The binder covered a surface of loops, two helical stretches and part of a strand, where charged residues surrounded a small hydrophobic patch. The target was a DUF7124 domain-containing protein from Haloarculaceae, possibly a single domain of it.

Target sequence: MPEGGDEGTVSGPVGAGADATSGPHGGDADEMTLAFTYRAAKALADPAAATTDAARWSDWVGIVGDVPTHVLNKFQREHVIDLDFFNGSGTRPTERLAEIGPSSMFYAERMVLVGLADEAGMEPEGWEFRPLEEAAEKAGWALA

Starting binder sequence: QEEEEEEEEEEEEEEEEAFLRTLEELFEAVRNGEIPPEEALELIRRVIAQFGFFKNVPKDFEQLYEVKSPEDLLKAFQKFYRRLKRRRRRQ

A model of the two together, with the target as the first chain:
Amino acid sequence: MPEGGDEGTVSGPVGAGADATSGPHGGDADEMTLAFTYRAAKALADPAAATTDAARWSDWVGIVGDVPTHVLNKFQREHVIDLDFFNGSGTRPTERLAEIGPSSMFYAERMVLVGLADEAGMEPEGWEFRPLEEAAEKAGWALA
Amino acid sequence: QEEEEEEEEEEEEEEEEAFLRTLEELFEAVRNGEIPPEEALELIRRVIAQFGFFKNVPKDFEQLYEVKSPEDLLKAFQKFYRRLKRRRRRQ
Repeated sequence: MPEGGDEGTVSGPVGAGADATSGPHGGDADEMTLAFTYRAAKALADPAAATTDAARWSDWVGIVGDVPTHVLNKFQREHVIDLDFFNGSGTRPTERLAEIGPSSMFYAERMVLVGLADEAGMEPEGWEFRPLEEAAEKAGWALA
Repeated sequence: QEEEEEEEEEEEEEEEEAFLRTLEELFEAVRNGEIPPEEALELIRRVIAQFGFFKNVPKDFEQLYEVKSPEDLLKAFQKFYRRLKRRRRRQ
């Protein structure tokens, strides 16, 4: 365990940028954008708790899935979550993430996709991939 | 037989998706200098009036007109977007 109050508290799976409370989205680039794949979000024991926690240290939190958009919306509605962005209107996950470039309101210096291990490679250029098990261990999210 | 409640919820979500997508596009247009901030605010006001599902939005929206610089406006816009998204879940 890291000793209290040191830099060793940086969570490897989702990276640094935990303190992004100043300069949210205007003239400075944001520090962190996080996206869950639909499959990763379903694998959380409490998706609402995990995404709320993620929003404490990510400027933007979204969800992308290779499923019809109404499935993503139903999932969010049933868990009482409403993430900042998702892939809609027939847009595929990789394409939606690629739309988040420097002009996007969701753009950040670090952009991380959290997915199941077999989803590695879904992320486009500019995005880091983190397996859910690693991200959940570092963040303290319970898995189903 | 299909669930009527589910179908109605899907239609509302499609309208919300279109609205949120419009906000995203307007933000990008302002950030890229394609339209002036005042024009973007006027367009957003019209879109809000067109969609009635974001109650209590007018107060948060009107504060955007008081922001002095384009950089501060973009920050306020993102905060406004975030509040819209999260307020709906609490209605």

The helical, 91-residue binder used its first helix to reach target N73, K74, R77, F86, R96, E99 and the loop from P102 to F106. Its fourth helix and tail met target D59, W60, M105, F106 and the loop from I81 to D84. All structures and binding effects described here came from computation, not experiment. Each variant was built on the current lead, initially the starting binder, and only a predicted improvement was carried forward.

## Position 71

The first mutation was E to T at position 71, a fourth-helix residue with no steady target contact. Predicted binding was unchanged relative to the current lead. T71 also stayed clear of the target, which probably explained the tolerance, although the distant salt bridge from binder E6 to target K74 disappeared.

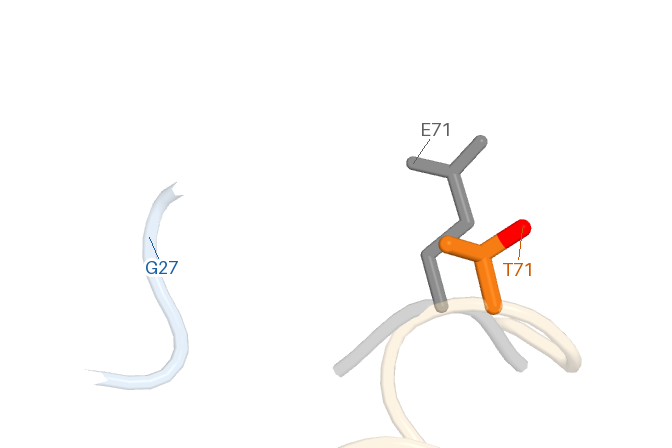
E to T at position 71 near target G27, with the old side chain gray, the new one orange and the target blue. Here and below, any dashes link polar atoms that lie close in one sampled model; some don't hold up in repeat predictions, and the text doesn't count them.

## Position 81

Y to F at position 81 removed a hydroxyl from the fourth helix. Y81 had packed against target M105 and F106 and hydrogen-bonded to the D84 backbone. Predicted binding strength was lower than for the current lead. The binder took a different pose, leaving F81 without a stable contact. The hydroxyl had probably helped fix the ring in place.

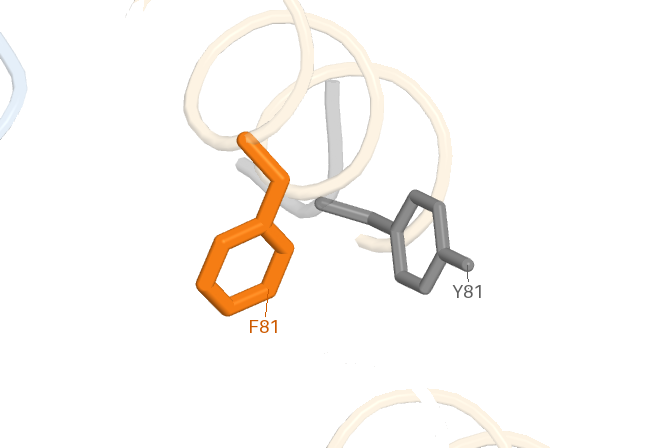
Y to F at position 81, with the previous binder superposed on the variant's pose.

## Positions 85 and 86

This variant combined K to R at position 85 with R to Q at position 86. K85 had lain against target D82 and D84, forming a salt bridge with D82 and a hydrogen bond to the L83 backbone; R86 had no lasting contact. Given both mutations, the model expected essentially unaltered binding. R85 kept the bridge and hydrogen bond and reached target F86, while Q86 packed against D82 and made a backbone hydrogen bond to it. Arginine apparently filled much of lysine's role.

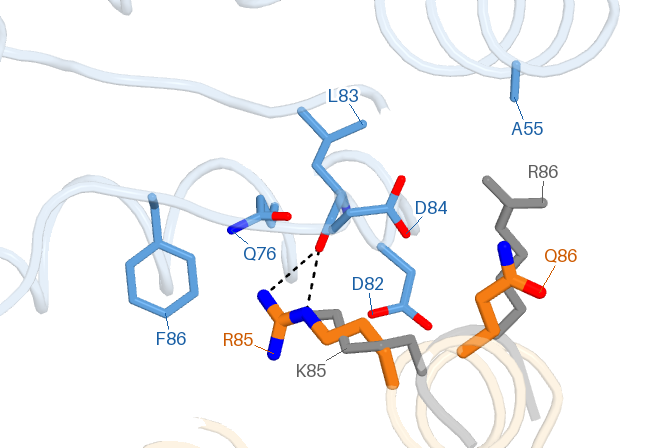
K to R at position 85 and R to Q at position 86, with target residues including D82, L83, D84 and F86.

## Positions 23 and 85

L to H at position 23, where the first-helix leucine had grazed target M105, was paired with K to R at position 85, beside target D82 and D84. With both in place, the binder was predicted to bind more loosely. Its pose changed, and neither new residue held a contact. Since R85 had been tolerated alongside Q86, the polar histidine was the likelier cause, though it was not tested alone.

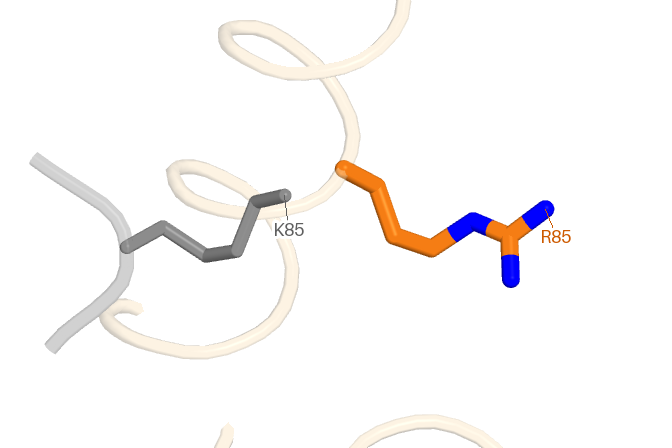
K to R at position 85, with the previous binder superposed on the variant's pose.

## Positions 6 and 10

E to L at position 6 and E to D at position 10 altered the start of the first helix. E6 had paired with target K74, and E10 had rested against H70. The variant was predicted to be a looser partner. Neither replacement maintained a contact: leucine lacked the charge, and aspartate may have been too short. Losing the K74 bridge had been harmless in the position 71 variant, so that alone seemed an insufficient explanation.

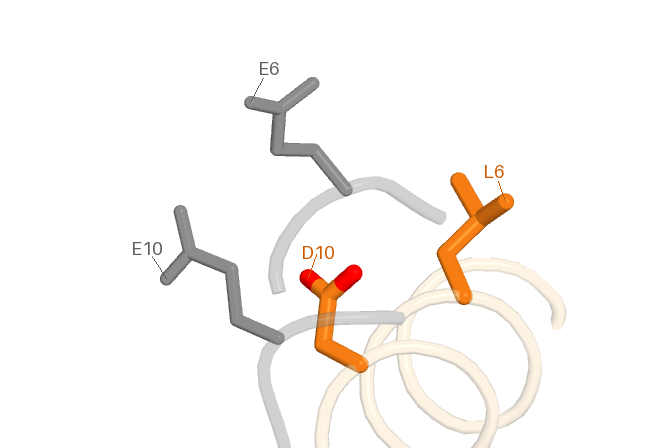
E to L at position 6 and E to D at position 10, with the previous binder superposed on the variant's pose.

## Position 78

Q to K at position 78 replaced a fourth-helix residue that packed against target W60 and M105 and hydrogen-bonded to the M105 backbone. The computed verdict was improved binding, and the variant became the current lead. K78 gave up M105 but stayed against W60 and formed a salt bridge with D30. Lysine probably suited the site because its hydrocarbon stem could cover the tryptophan while its charged tip reached the acid.

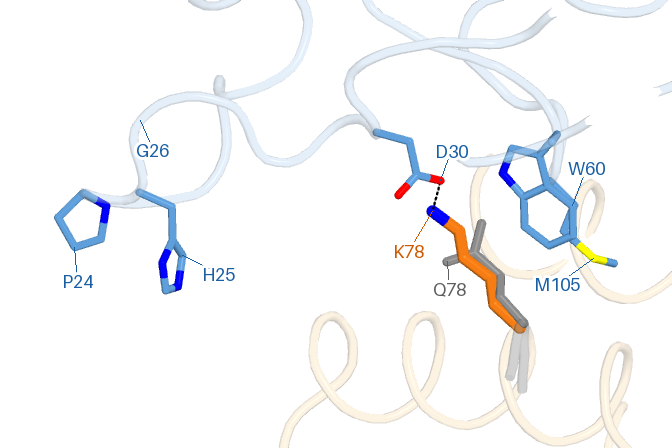
Q to K at position 78, with target residues including D30, W60 and M105.

## Position 21

R to F at position 21 changed a first-helix residue that formed a salt bridge with target E99 while lying near the like-charged R96. Modelled binding strength was far lower than for the current lead. F21 found no steady contact and the pose shifted; binder R82 lost its hydrogen bond to target D59, and K85 its packing against D84. The E99 bridge apparently outweighed any repulsion from R96.

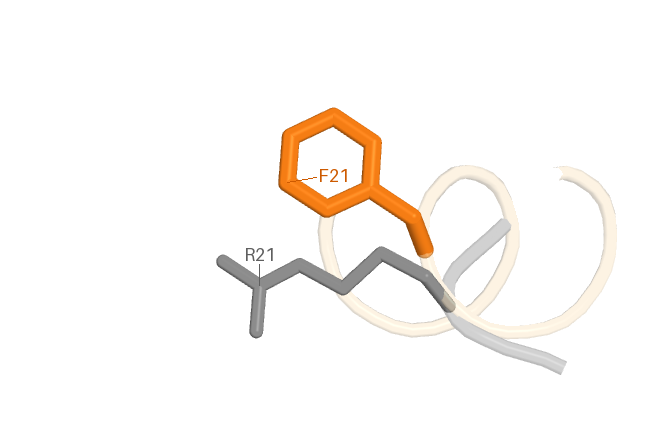
R to F at position 21, with the previous binder superposed on the variant's pose.

## Positions 85 and 90

K to I at position 85 removed the lysine engaging target D82, L83 and D84, while R to H at position 90 changed a tail residue with no stable contact. The model expected improved binding, and both mutations entered the current lead. I85 packed against D84, and H90 brushed V80 and D82. Nearby, binder R86 gained a salt bridge with D84, and R89 settled against target Q76 and R77. This rearrangement may have outweighed the lost lysine contacts, but neither mutation could be credited alone.

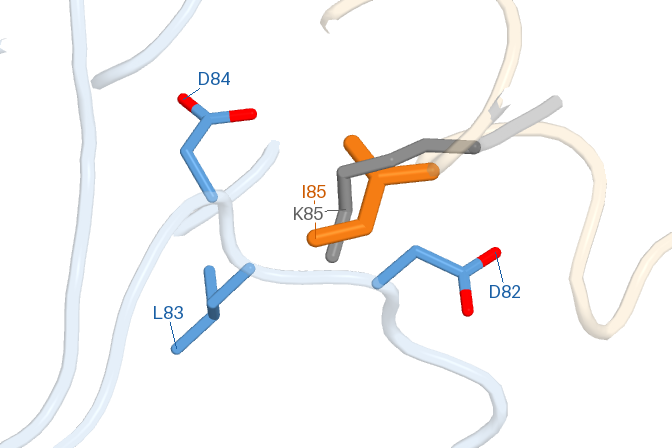
K to I at position 85, with target D82, L83 and D84.

## Positions 9 and 27

E to K at position 9 reversed a charge paired with target R77, and F to T at position 27 removed a ring lying on S104 and M105. This variant was predicted to bind much more loosely. It adopted another pose, with both new residues out of steady contact. Repulsion from R77 and lost hydrophobic packing were each plausible causes.

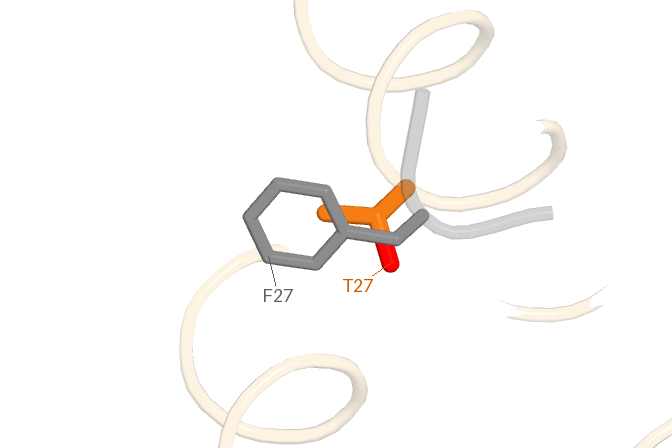
F to T at position 27, with the previous binder superposed on the variant's pose.

## Positions 17 and 27

E to G at position 17 and F to S at position 27 trimmed first-helix side chains that had covered target F86 and the S104 and M105 pair, respectively. The result was predicted to be a far looser partner. No reliable pose emerged, so contacts could not be assigned. Both mutations removed packing surface, and glycine may also have destabilized the helix.

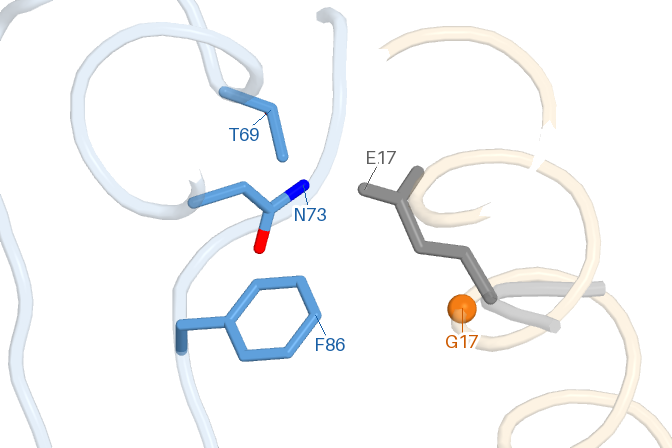
E to G at position 17, with the variant superposed on the earlier pose near target T69, N73 and F86.

## Positions 28 and 86

E to M at position 28 was combined with R to L at position 86. E28 had packed against target S103 and S104, and R86 had bridged to D84. Predicted binding was greatly weakened relative to the current lead. M28 kept both serine contacts and L86 lay against D82, but the pose shifted. Binder R82 took over the D84 bridge, and R89 left R77 while gaining a hydrogen bond to Q76. These exchanges did not clearly explain so large a drop.

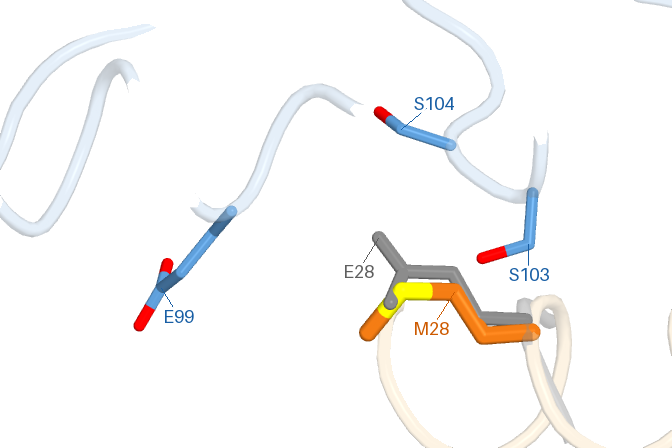
E to M at position 28 near target E99, S103 and S104, with the previous binder superposed on the variant's pose.

## Position 31

R to F at position 31 replaced a first-helix arginine that hydrogen-bonded to the target backbone at P102 and S104 and touched S103. Predicted binding strength was about level with the current lead, which was retained. F31 packed against target P24, P102 and S103, so contact between the ring and the prolines may have offset the lost hydrogen bonds.

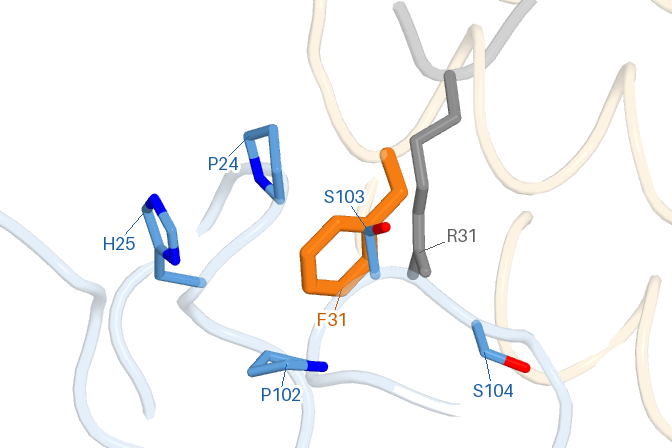
R to F at position 31, with target P24, H25, P102, S103 and S104.

## Positions 24 and 82

E to L at position 24 removed a salt bridge to target R96 from a residue also touching F106. It came with R to Y at position 82, where arginine had lain on W60 and hydrogen-bonded to the D59 backbone. Given both, the model expected sharply diminished binding. The pose changed and neither replacement held a contact, probably because both binding helices had lost a polar anchor.

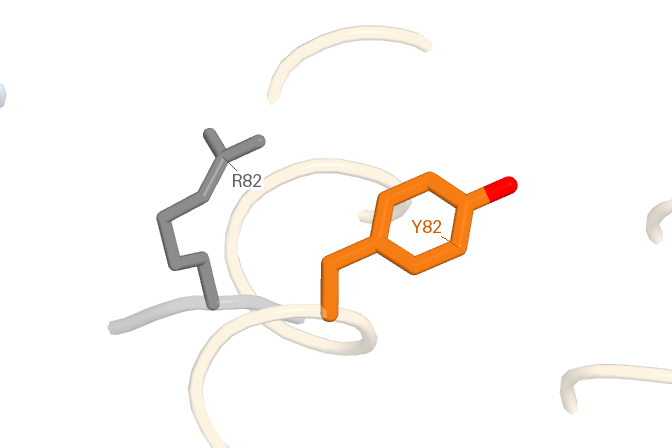
R to Y at position 82, with the previous binder superposed on the variant's pose.

## Position 81 again

Y to M at position 81 replaced a ring that now touched target W60 as well as M105 and F106, with its hydrogen bond to D84 intact. The binder was predicted to hold the target more loosely. M81 retained only M105. Binder L20, R31 and I85 gained contacts with target F86, D28 and M105, respectively, but R89 left Q76 and R77. Together with the phenylalanine result, this suggested that hydrophobicity alone could not replace tyrosine.

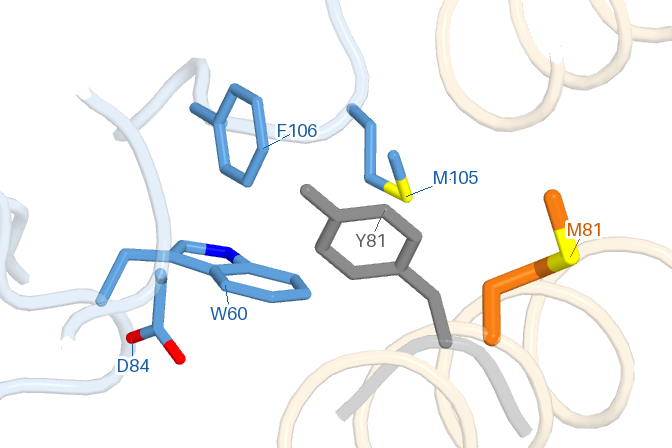
Y to M at position 81, with target W60, D84, M105 and F106.

## Position 28

E to N at position 28 shortened the side chain resting on target S103 and S104. The variant was predicted to be a looser partner. N28 only skimmed those serines and M105, although binder E24 gained packing against M105. Reduced reach, or asparagine's poorer fit in helices, may have been responsible.

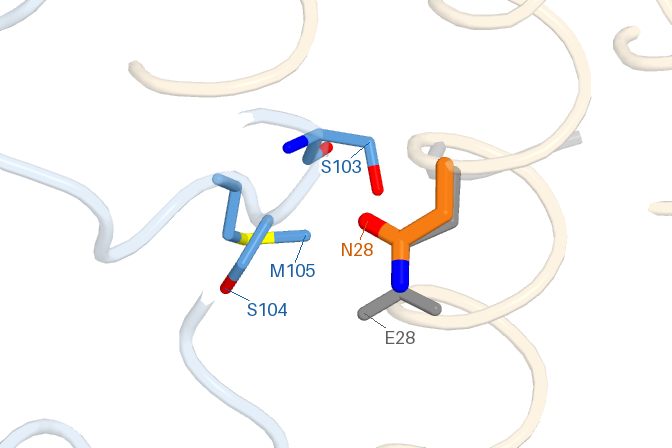
E to N at position 28, with target S103, S104 and M105.

## Position 24

E to R at position 24 reversed the charge of the residue bridging to target R96 and touching F106. Computed binding was much weaker than for the current lead. R24 still touched F106 but set a positive charge beside R96, and the bridges from binder R21 to E99 and R86 to D84 vanished. Repulsion probably disturbed the wider charge network, consistent with a need for an acid here.

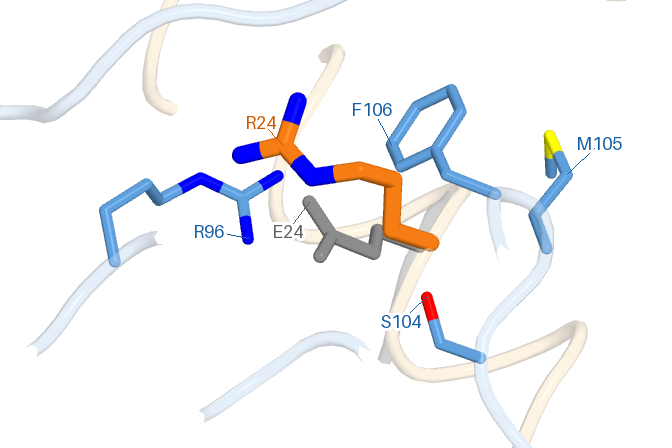
E to R at position 24, with target R96, S104, M105 and F106.

## Position 17

E to R at position 17 changed the residue packed against target F86. Predicted binding strength fell below that of the current lead. R17 kept that packing, while the distant bridge from binder R86 to target D84 was lost. The local contacts did not explain the decline.

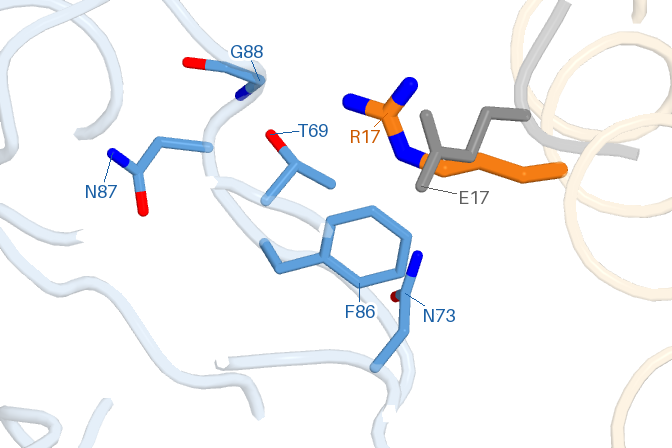
E to R at position 17, with target T69, N73, F86, N87 and G88.

## Positions 28 and 85

E to K at position 28, beside target S103 and S104, was paired with I to V at position 85, beside D84. The model expected roughly unaltered binding, so the current lead stood. K28 packed against S104, and V85 lightly touched D82, L83 and D84. Unless the mutations offset each other, position 28 did not require a negative charge.

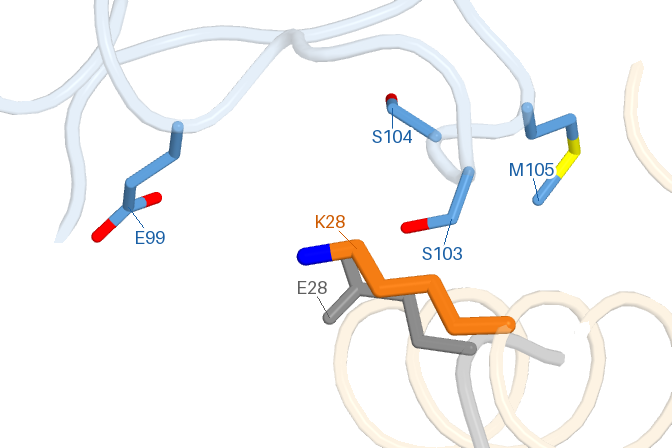
E to K at position 28, with target E99, S103, S104 and M105.

## What the predictions favored

The best design carried Q to K at position 78, K to I at position 85 and R to H at position 90. Its interface was confidently modelled, and its predicted binding was far better than the starting binder's.

Final binder sequence: QEEEEEEEEEEEEEEEEAFLRTLEELFEAVRNGEIPPEEALELIRRVIAQFGFFKNVPKDFEQLYEVKSPEDLLKAFKKFYRRLIRRRRHQ

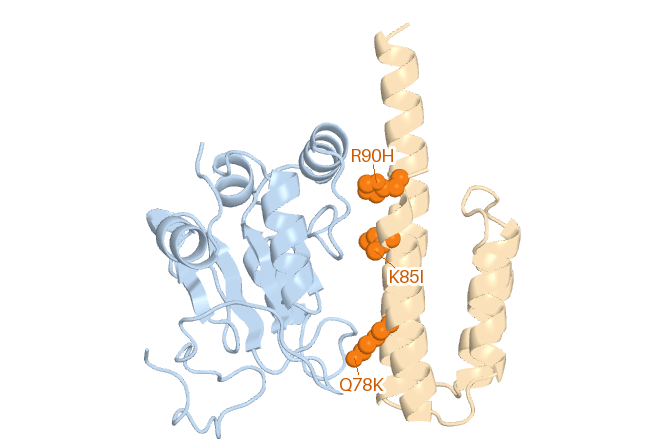
The final complex, with the target pale blue, the binder pale orange and the mutated side chains as orange spheres.

On the binder's first helix, the predictions favored complementary charges: an acid at position 24 for target R96 and arginine at 21 for E99. Glutamate was preferred over arginine at 17. E9 facing target R77 and F27 covering M105 also appeared worth keeping, though both were changed only in combinations. Position 31 accepted arginine or phenylalanine, and position 28 seemed to suit a long, polar side chain.

On the fourth helix, the predictions favored tyrosine at 81, supplying both ring and hydroxyl, and lysine at 78 to span target W60 and D30. Paired mutations gave more tentative support for R82 against W60, and for a branched hydrophobic residue at 85 with R86 bridging to D84. The changes to avoid were placing a positive charge against target R96 at position 24, shrinking the side chains that covered the M105 patch, and swapping the polar anchors at 21 or 81 for purely hydrophobic residues.